An antibody Fv on an acidic, helical face of a DUF416 family protein

The target is a DUF416 family protein from Sphingobacteriaceae, and the surface covered here is mostly helical. Oily side chains such as L82, L93, L99, F133 and L147 sit among many acidic ones: E78, D86, D88, D89, D129, D132 and D148. A loop from I84 to D92 crosses the middle, and P140 to L142 lie at one edge. A binder therefore meets greasy patches ringed by negative charge.

Target sequence: MTVSEFTPILTRQINGLTNEQAVDFGLNICRRLLPEYIDFSQRNNWGDPDTLEDSIKFCIQNKTFQNVQFDKAKEFHEAVGLVIPDMDDFGDLDSSYALNASCAVLELLEFFLDGDKTHVLNISTYMTDTVDFKISETEPELTNEELDNHEKIVKELKYQLDLLKNNVA

The binder is an antibody Fv, a heavy-chain and a light-chain variable domain. Residue numbers simply count along each chain as shown.

Starting design: VH: EVQLVESGGGLVQPGGSLRLSCAASGFDLYSKSIHWVRQAPGKGLEWVASIRPNKDKTYYADSVKGRFTISADTSKNTAYLQMNSLRAEDTAVYYCARDARTVPIRGVFDYWGQGTLVTVSS VL: DIQMTQSPSSLSASVGDRVTITCRASQSIRFFLAWYQQKPGKAPKLLIYSARYLLSGVPSRFSGSRSGTDFTLTISSLQPEDFATYYCQQLLGNPWTFGEGTKVEIK

In silico complex, binder last:
């Protein structure tokens, strides 16, 4: 099953989540992507992994949406935005992995601000994109069909669907 | 709902100035890059300028560098394009656009305004 | 600057036809390419990002592919609402240049 075949299914399942379930799903991905940012930050002596980690902690602490501190969420959102790498500044592909990791955290914070589950779908897409980009860099001769059916892509999409079914249906 | 609304277009003589506005709603402009793209009558799309308000970084096409200035007022959730020393070849519909969040790279423009016409004619 | 050479500049096709539009980059842009659809009097609409991924809500008859520096937008079975002008855009580096456009007209 390709990304395009999974997307309508993922969209439907994500839209059916409670806010807490949506945050848990987003947190799973943000934590799995975080090492990409940490590695990039260390190699380039740039960025601030602590900002992403503190934002993740905030999301964990507020995932029930009871008494959410919206001013604090805005502060984290601003801080994360300042530490997203600009690919024009770094000139290599690992900046795009760090970009995806930091943008996933930013999307999760935006979900706290407006409640739009499209942010959670975007987080899912950042993960799938990261898997695809890594495959494309190591196996550049693959066709679109071979990429769509690649075991790592299929494994990631199945993992996300299983997370959604186990929590919602 | 994400919306971008351009305003400030009109008729101006060569050498004149105009300021375009891009009013954003449905998202926080502070966290998003905004781009200006123009389209001359019967022609294709041309990227003009970009701003990252959060990173205070601006970019310009060579054709407008030194004449146009992009800016943003995050308290009004509005981006601006100040156009000075206008030339006939600047005649175009000017669109503002937002970065897409669903891609690994900024610069994929997922939401666009409807555009505002600038006519530079003597 | 990275130049995007788009071809053809126009084509005529009937409903149900398979339509193929090509962009060639002047240097490697990897997969950093987007496709847009524009109808007369309207703003462009994003169809495809990262060369091959459809934006949510875009019909599955649209597809994108890459072969080196050659990028292709395909419409597998043209529909009446697909008569429009299509643009590619490279997104590797500024200036983020567009192709010249391909106008798809009813035959």
């Amino acid at each position: 099953m390709t990304v395009s075949e999974f997307t309508p299914i993922l969209t439907r399942q994500i839209n059916g989540l409670t806010n807490e379930q949506a945050v848990d799903f987003g947190l799973n991905i943000c934590r799995r992507l975080l090492p990409e940012y940490i590695d990039f930050s260390q190699r380039n002596n740039w960025g601030d992994p602590d900002t992403l980690e503190d934002s993740i902690k905030f999301c964990i602490q507020n995932k029930t949406f009871q008494n959410v501190q919206f001013d604090k969420a805005k502060e984290f959102h601003e801080a994360v935005g300042l530490v997203i790498p600009d690919m024009d500044d770094f000139g290599d592909l690992d900046s795009s992995y760090a970009l995806n990791a930091s943008c996933a955290v930013l999307e999760l914070l935006e979900f706290f601000l407006d409640g739009d589950k499209t942010h959670v779908l975007n987080i899912s897409t950042y993960m799938t994109d990261t898997v695809d980009f890594k495959i494309s860099e190591t196996e550049p001769e693959l066709t679109n069909e071979e990429l769509d059916n690649h075991e790592k892509i299929v494994k990631e999409l199945k993992y996300q669907l299983d997370l959604l079914k186990n929590n919602v249906a | 709902e994400v919306q971008l609304v351009e305003s400030g277009g009109g008729l101006v003589q060569p050498g004149g100035s105009l300021r375009l506005s891009c009013a954003a709603s449905g998202f926080d402009l502070y966290s998003k890059s905004i781009h200006w793209v123009r389209q001359a009558p019967g022609k294709g799309l041309e990227w003009v300028a970009s701003i990252r308000p959060n990173k205070d970084k601006t970019y310009y096409a060579d054709s407008v560098k030194g004449r146009f200035t992009i800016s943003a007022d995050t308290s009004k959730n509005t981006a601006y394009l100040q156009m000075n020393s206008l030339r006939a070849e600047d005649t175009a519909v000017y669109y503002c656009a937002r970065d897409a969040r669903t891609v690994p790279i900024r610069g994929v423009f997922d939401y666009w305004g409807q555009g505002t016409l600038v006519t530079v004619s003597s | 600057d990275i130049q995007m050479t788009q071809s053809p500049s126009s084509l005529s096709a009937s409903v149900g036809d398979r339509v193929t539009i090509t962009c060639r980059a002047s240097q490697s842009i990897r997969f950093f390419l987007a496709w847009y659809q524009q109808k007369p009097g309207k703003a462009p609409k994003l169809l495809i990002y990262s060369a091959r991924y459809l934006l949510s809500g875009v019909p599955s008859r649209f597809s994108g592919s890459r072969s080196g520096t050659d990028f292709t937008l395909t419409i597998s079975s043209l529909q009446p609402e697909d008569f429009a002008t299509y643009y590619c855009q490279q997104l590797l580096g500024n200036p983020w240049t567009f192709g010249e456009g391909t106008k798809v007209e009813i035959k």

In the starting model, heavy-chain R52, K57 and R106 pair with aspartates of the 86–89 loop. Light-chain R52 forms salt bridges with D132 and D148 and packs on N144 and L147, while light-chain F31 and F32 cover F133, S136 and M87.

All structures and outcomes here are computed, not measured: each edit is judged by how a structure prediction model scores its interface against that of the template, the best design so far. Whether any of these designs really binds is unknown.

The first trial pairs heavy-chain T102R with heavy-chain P104R. It ranks level with the template, which stays unchanged. T102 packs on N122 and P104 on D129 and F133; afterwards R102 has no steady contact and R104 rests on Y126. Neither new positive charge finds an acidic partner in the model, which may be why the added charge brings no gain.

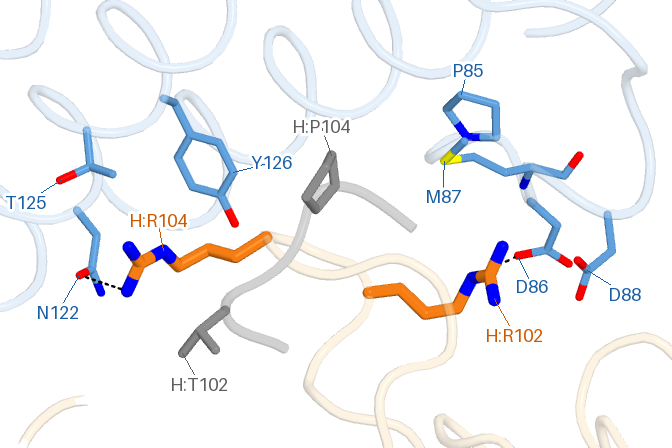
Heavy-chain T102R and P104R, with old side chains in gray, new ones in orange and target residues, including N122, T125 and Y126, in blue. Each close-up shows one of several predicted models, with close polar atoms joined by dashes; the text counts only contacts that most of the models share.

The next trial combines heavy-chain S31W with light-chain F31L. The pair outperforms the template in silico and becomes the new template. Heavy-chain S31 only grazes the target, whereas W31 packs on H77 and E78. Light-chain L31 keeps F31's contacts with F133 and S136 and adds D132. Light-chain R66 also reaches P140. The larger surface of tryptophan plausibly helps, but the two edits are not separated.

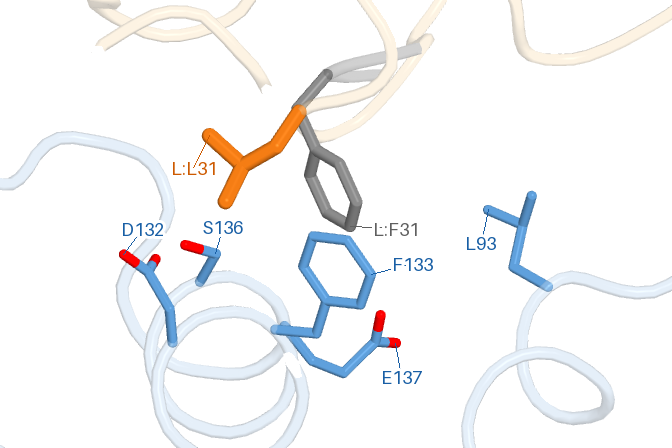
Light-chain F31L beside target residues L93, D132, F133, S136 and E137.

Heavy-chain W31L follows, and it ranks about equal to the template, so W31 stays. The leucine leaves H77 and E78 and packs on E110 and D114 instead. Heavy-chain R101 gains a salt bridge with D129, while light-chain L31 loses its packing on S136. An aromatic ring does not appear essential at heavy-chain position 31; a smaller oily side chain seems to serve as well.

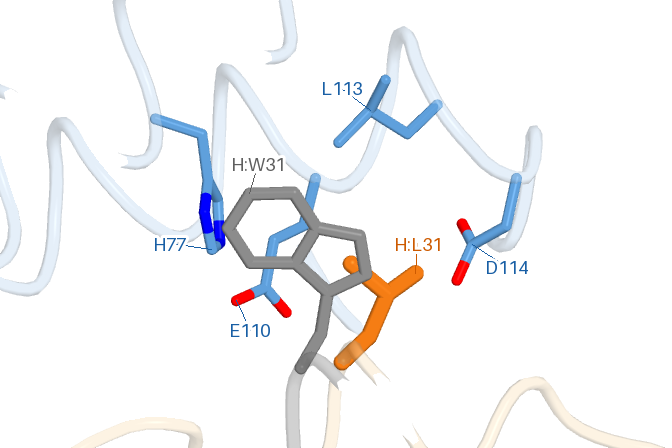
Heavy-chain W31L near target residues H77, E110, L113 and D114.

Light-chain L92M is a single edit in CDR-L3. It makes no real difference to the ranking, and the template is kept. L92 lightly touches M87, D88 and L93; M92 holds no steady contact, and light-chain R66 lets go of P140. Both side chains are oily and similar in size, which fits the flat result.

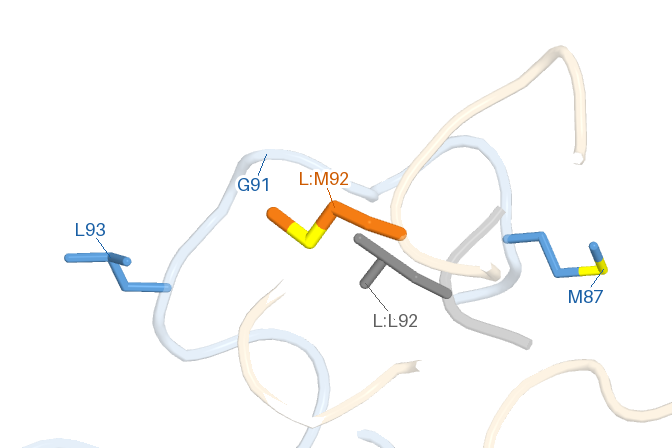
Light-chain L92M with target residues M87, G91 and L93.

Heavy-chain Y59P and light-chain Y49N are tried together. They rank on a par with the template, which carries on as before. Heavy-chain Y59 only brushes D86 and D88, and light-chain Y49 only brushes T125; neither replacement holds a steady contact. Light-chain Y53 also loses its packing on V3 and D132. Since both tyrosines contribute little in this model, there is probably little to lose.

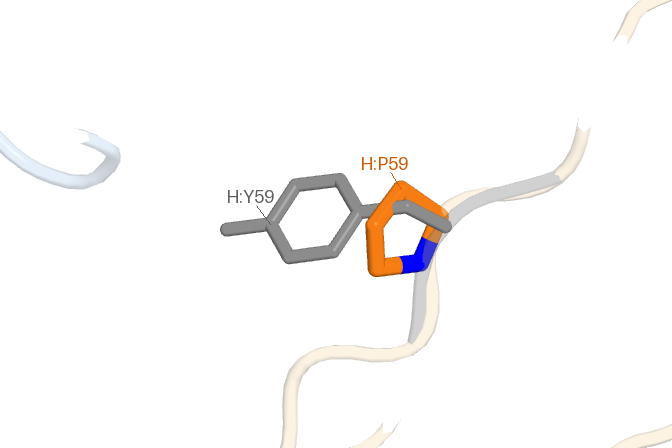
Heavy-chain Y59P, with no target residue close enough to be drawn.

Heavy-chain P104L comes with light-chain N94S. The pair scores much like the template and is not carried forward. P104 packs on Y126, while L104 makes only light contacts with L99, N100, Y126 and D129. Light-chain N94 grazes D88, and S94 has no steady contact. Heavy-chain R106 meanwhile gains a salt bridge with D88, which may offset the looser packing.

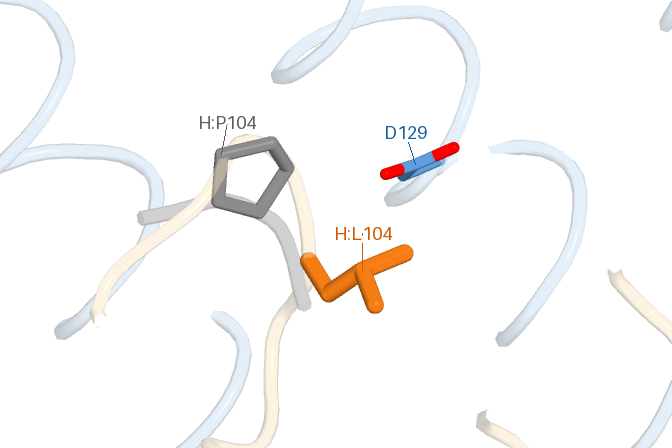
Heavy-chain P104L close to target residue D129.

Heavy-chain V103I adds one carbon to a CDR-H3 side chain. It neither outperforms nor underperforms the template, so V103 remains. The backbone hydrogen bond from position 103 to Y126 is kept, and the isoleucine also packs on Y126. The change in size is small, and so, it seems, is its effect.

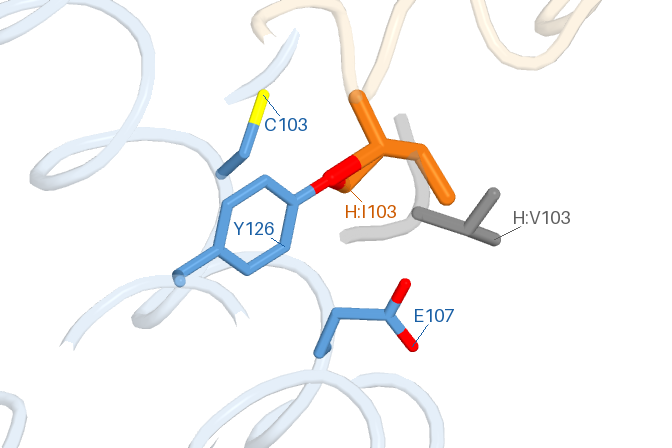
Heavy-chain V103I with target residues C103, E107 and Y126.

Now heavy-chain R52W is paired with light-chain R30K. The result is a near tie with the template, which stays in place. Heavy-chain R52 has a salt bridge with D86; W52 has no steady contact. Light-chain R30 packs on L93 and pairs with E137, and K30 keeps only the packing. The modelled arrangement also moves, and light-chain R66 loses P140. The contacts do not explain why losing two salt bridges costs so little.

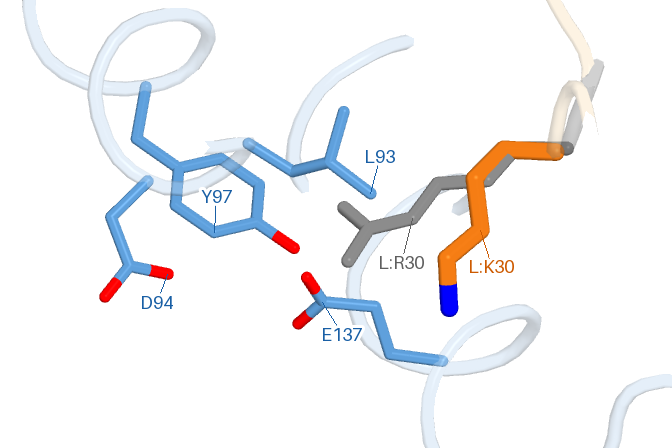
Light-chain R30K near target residues L93, D94, Y97 and E137.

Light-chain R30K returns, this time with light-chain R52V. The pair ranks far worse, and the template is unchanged. The model no longer settles on a binding arrangement it trusts, so there are no new contacts to read. Light-chain R52 normally bridges D132 and D148 and packs on N144 and L147. Valine has no charge to answer those aspartates, a likely reason for the collapse, though the edits come as a pair.

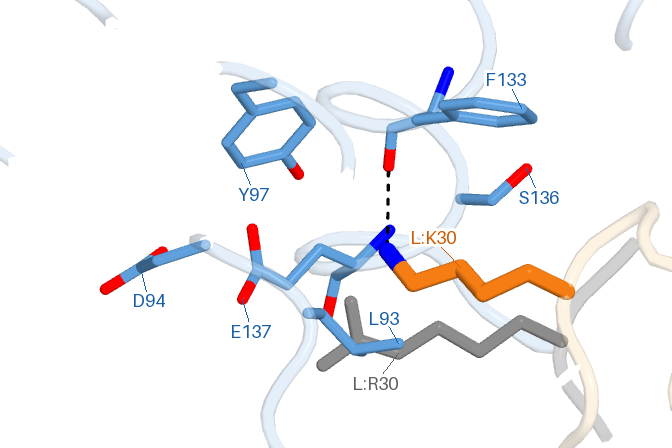
Light-chain R30K, here tried with R52V, beside target residues L93, D94, Y97, F133, S136 and E137.

Heavy-chain K57Y joins light-chain R52L. Together they underperform the template by a wide margin in silico, and neither is kept. Again no trustworthy arrangement emerges. K57 pairs with D89 in the template, so each edit removes a positive charge that faces aspartate. That shared loss may explain the drop, but the trial cannot divide the blame.

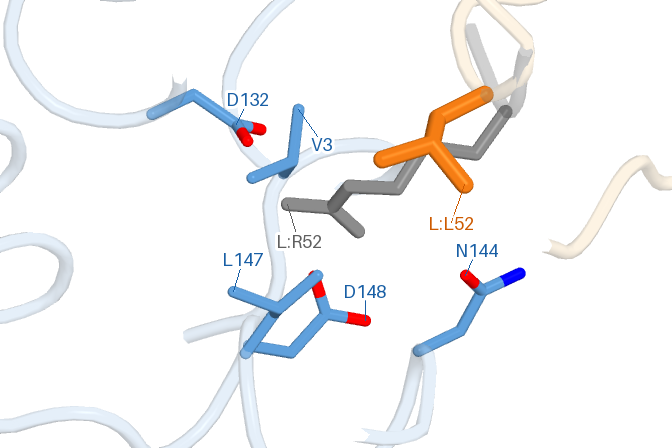
Light-chain R52L with target residues V3, D132, N144, L147 and D148.

Heavy-chain R52K is combined with light-chain R52Q. This pair also falls far below the template, which survives intact. The prediction loses its confident placement once more. Heavy-chain lysine keeps the positive charge that faces D86, while light-chain glutamine is polar but neutral. Polarity alone may not be enough opposite D132 and D148.

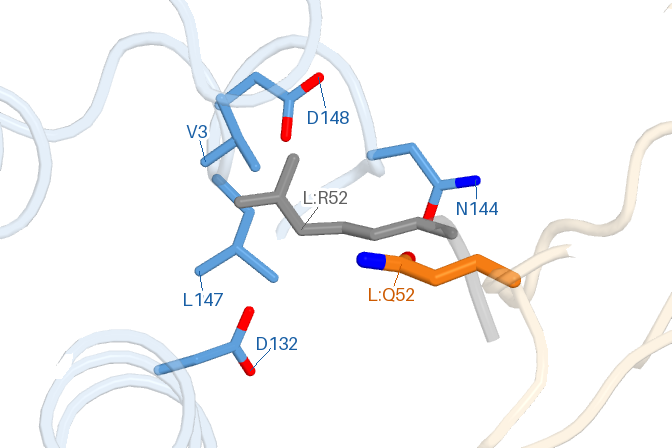
Light-chain R52Q with target residues V3, D132, N144, L147 and D148.

Heavy-chain R52Y is tried alongside light-chain R52T. The ranking is again much worse, and the template stands. No reliable arrangement is predicted. Threonine is shorter than arginine and uncharged, so it probably cannot replace the light-chain salt bridges; the heavy-chain edit also gives up a charge facing D86, so its share remains open.

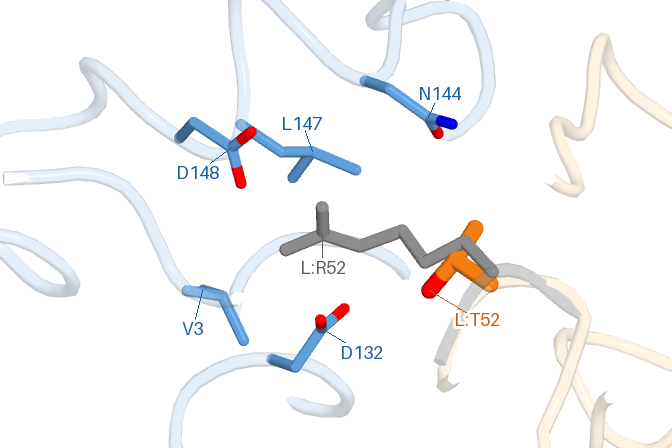
Light-chain R52T with target residues V3, D132, N144, L147 and D148.

Light-chain R30G is a single edit. It ranks far better than the template and replaces it. R30 packs on L93 and has a salt bridge with E137; G30 barely meets L93. Elsewhere, heavy-chain Y30 now packs on and hydrogen-bonds to E78, and heavy-chain R52 packs on D86, while light-chain Y53 loses V3 and D132. Removing a bulky side chain may let the rest of the interface settle better, but the contacts near position 30 do not by themselves explain so large a gain.

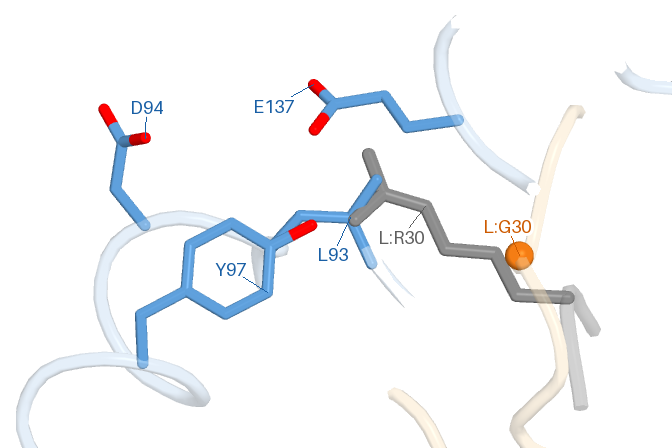
Light-chain R30G near target residues L93, D94, Y97 and E137.

Heavy-chain R101H is paired with light-chain L31Y. The two underperform badly in silico, and the template keeps R101 and L31. R101 packs on C103, which H101 only grazes along with Y126. Light-chain Y31 holds F133 but drops S136. Packing by heavy-chain R52 on D86 and heavy-chain Y59 on D89 also disappears. The bulkier, more polar tyrosine may fit less well than leucine, but either edit could be responsible.

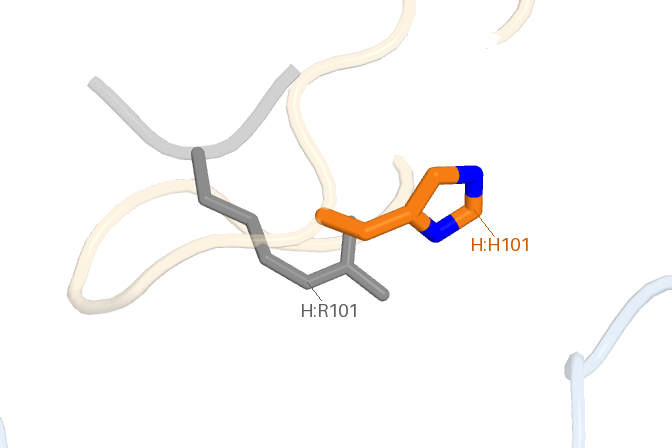
Heavy-chain R101H, with no target residue close enough to be drawn.

Light-chain L92F puts an aromatic ring in CDR-L3. It ranks worse than the template and is dropped. L92 packs on G91 and D92; F92 keeps both and adds L93. But heavy-chain Y59 loses its packing on D88 and D89, and light-chain N94 loses a side-chain hydrogen bond to the backbone of D88. The larger ring probably gains local contact at its neighbours' expense.

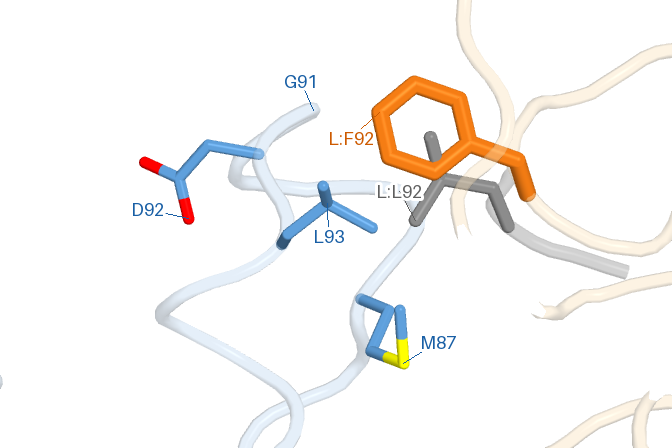
Light-chain L92F with target residues M87, G91, D92 and L93.

Heavy-chain K55Q is made together with light-chain W96R. The pair ranks better, and both edits enter the template. K55 has a salt bridge with D86 and a side-chain hydrogen bond to the backbone of I84; Q55 gives up the former but hydrogen-bonds to the backbones of G81, L82 and I84. Light-chain W96 packs on M87 and D88, while R96 forms salt bridges with D86 and D88. A positive charge among these aspartates is a plausible benefit, though the edits are not tested apart.

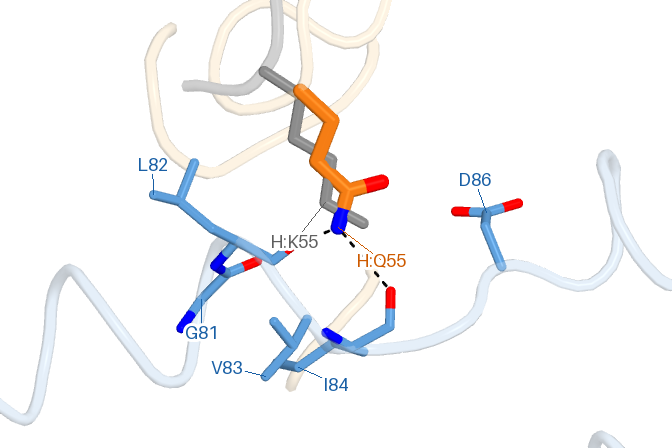
Heavy-chain K55Q with target residues G81, L82, V83, I84 and D86.

Heavy-chain T102Y is another single edit. It finishes level with the template, so T102 stays. The backbone hydrogen bond from position 102 to Y126 persists, and the tyrosine packs on I84 and C103 as well as L106. Against that, heavy-chain Q55 loses its bond to the backbone of L82, and light-chain R96 loses its salt bridge with D86. These losses may cancel the extra packing.

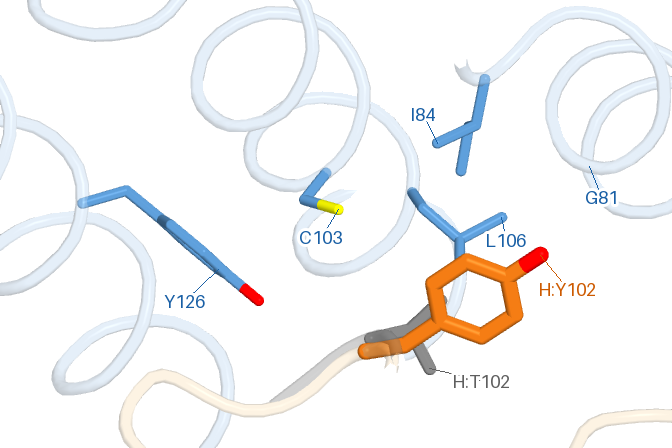
Heavy-chain T102Y with target residues G81, I84, C103, L106 and Y126.

The overall best is therefore the template from the K55Q and W96R trial. It carries heavy-chain S31W and K55Q with light-chain F31L, R30G and W96R, and it ranks far better than the starting design, with a confidently predicted interface.

Final design: VH: EVQLVESGGGLVQPGGSLRLSCAASGFDLYWKSIHWVRQAPGKGLEWVASIRPNQDKTYYADSVKGRFTISADTSKNTAYLQMNSLRAEDTAVYYCARDARTVPIRGVFDYWGQGTLVTVSS VL: DIQMTQSPSSLSASVGDRVTITCRASQSIGLFLAWYQQKPGKAPKLLIYSARYLLSGVPSRFSGSRSGTDFTLTISSLQPEDFATYYCQQLLGNPRTFGEGTKVEIK

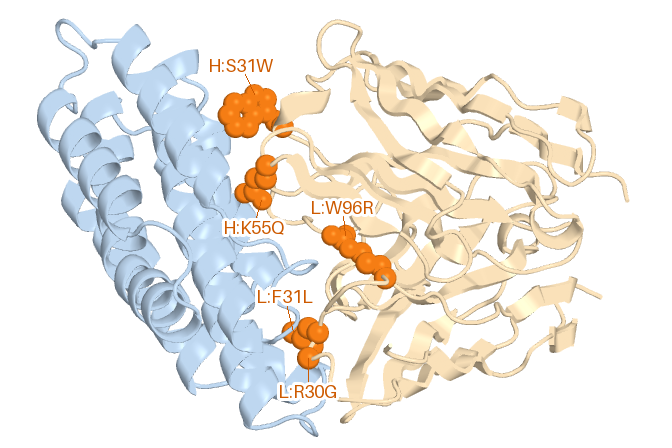
The whole final complex, with the target in pale blue, the binder in pale orange and the side chains that differ from the start as orange spheres.

What does this target want from a binder? Above all, the predictions favor positive charge set precisely against its aspartates. Light-chain R52, between D132 and D148, looks like the anchor: valine, leucine, glutamine and threonine all coincide with collapse, although each arrives with a second edit. Light-chain R96 and heavy-chain R52 and K57 face the 86–89 loop. Of these, R96 comes in with a winning pair, heavy-chain R52 tolerates tryptophan in one pairing, and K57 is changed only in a failing one.

Charge is not welcome everywhere. At light-chain position 30, glycine is strongly favored over arginine despite the lost salt bridge, and arginines at heavy-chain 102 and 104 bring no benefit.

The oily patches favor side chains of fitting size. Light-chain F32 covers M87, L93, S96 and F133 in the final model, and light-chain L31 sits on F133 and S136. Leucine suits light-chain position 92, where methionine is tolerated and phenylalanine is not favored. Heavy-chain position 31 accepts tryptophan or leucine. At heavy-chain position 55, glutamine can reach the loop's backbone, though its own value is unproven. Heavy-chain positions 102 and 103 look forgiving, perhaps because their backbone bonds to Y126 can outlast a change of side chain.

The predictions advise against giving up light-chain R52, and against adding bulk or charge merely because there seems to be room.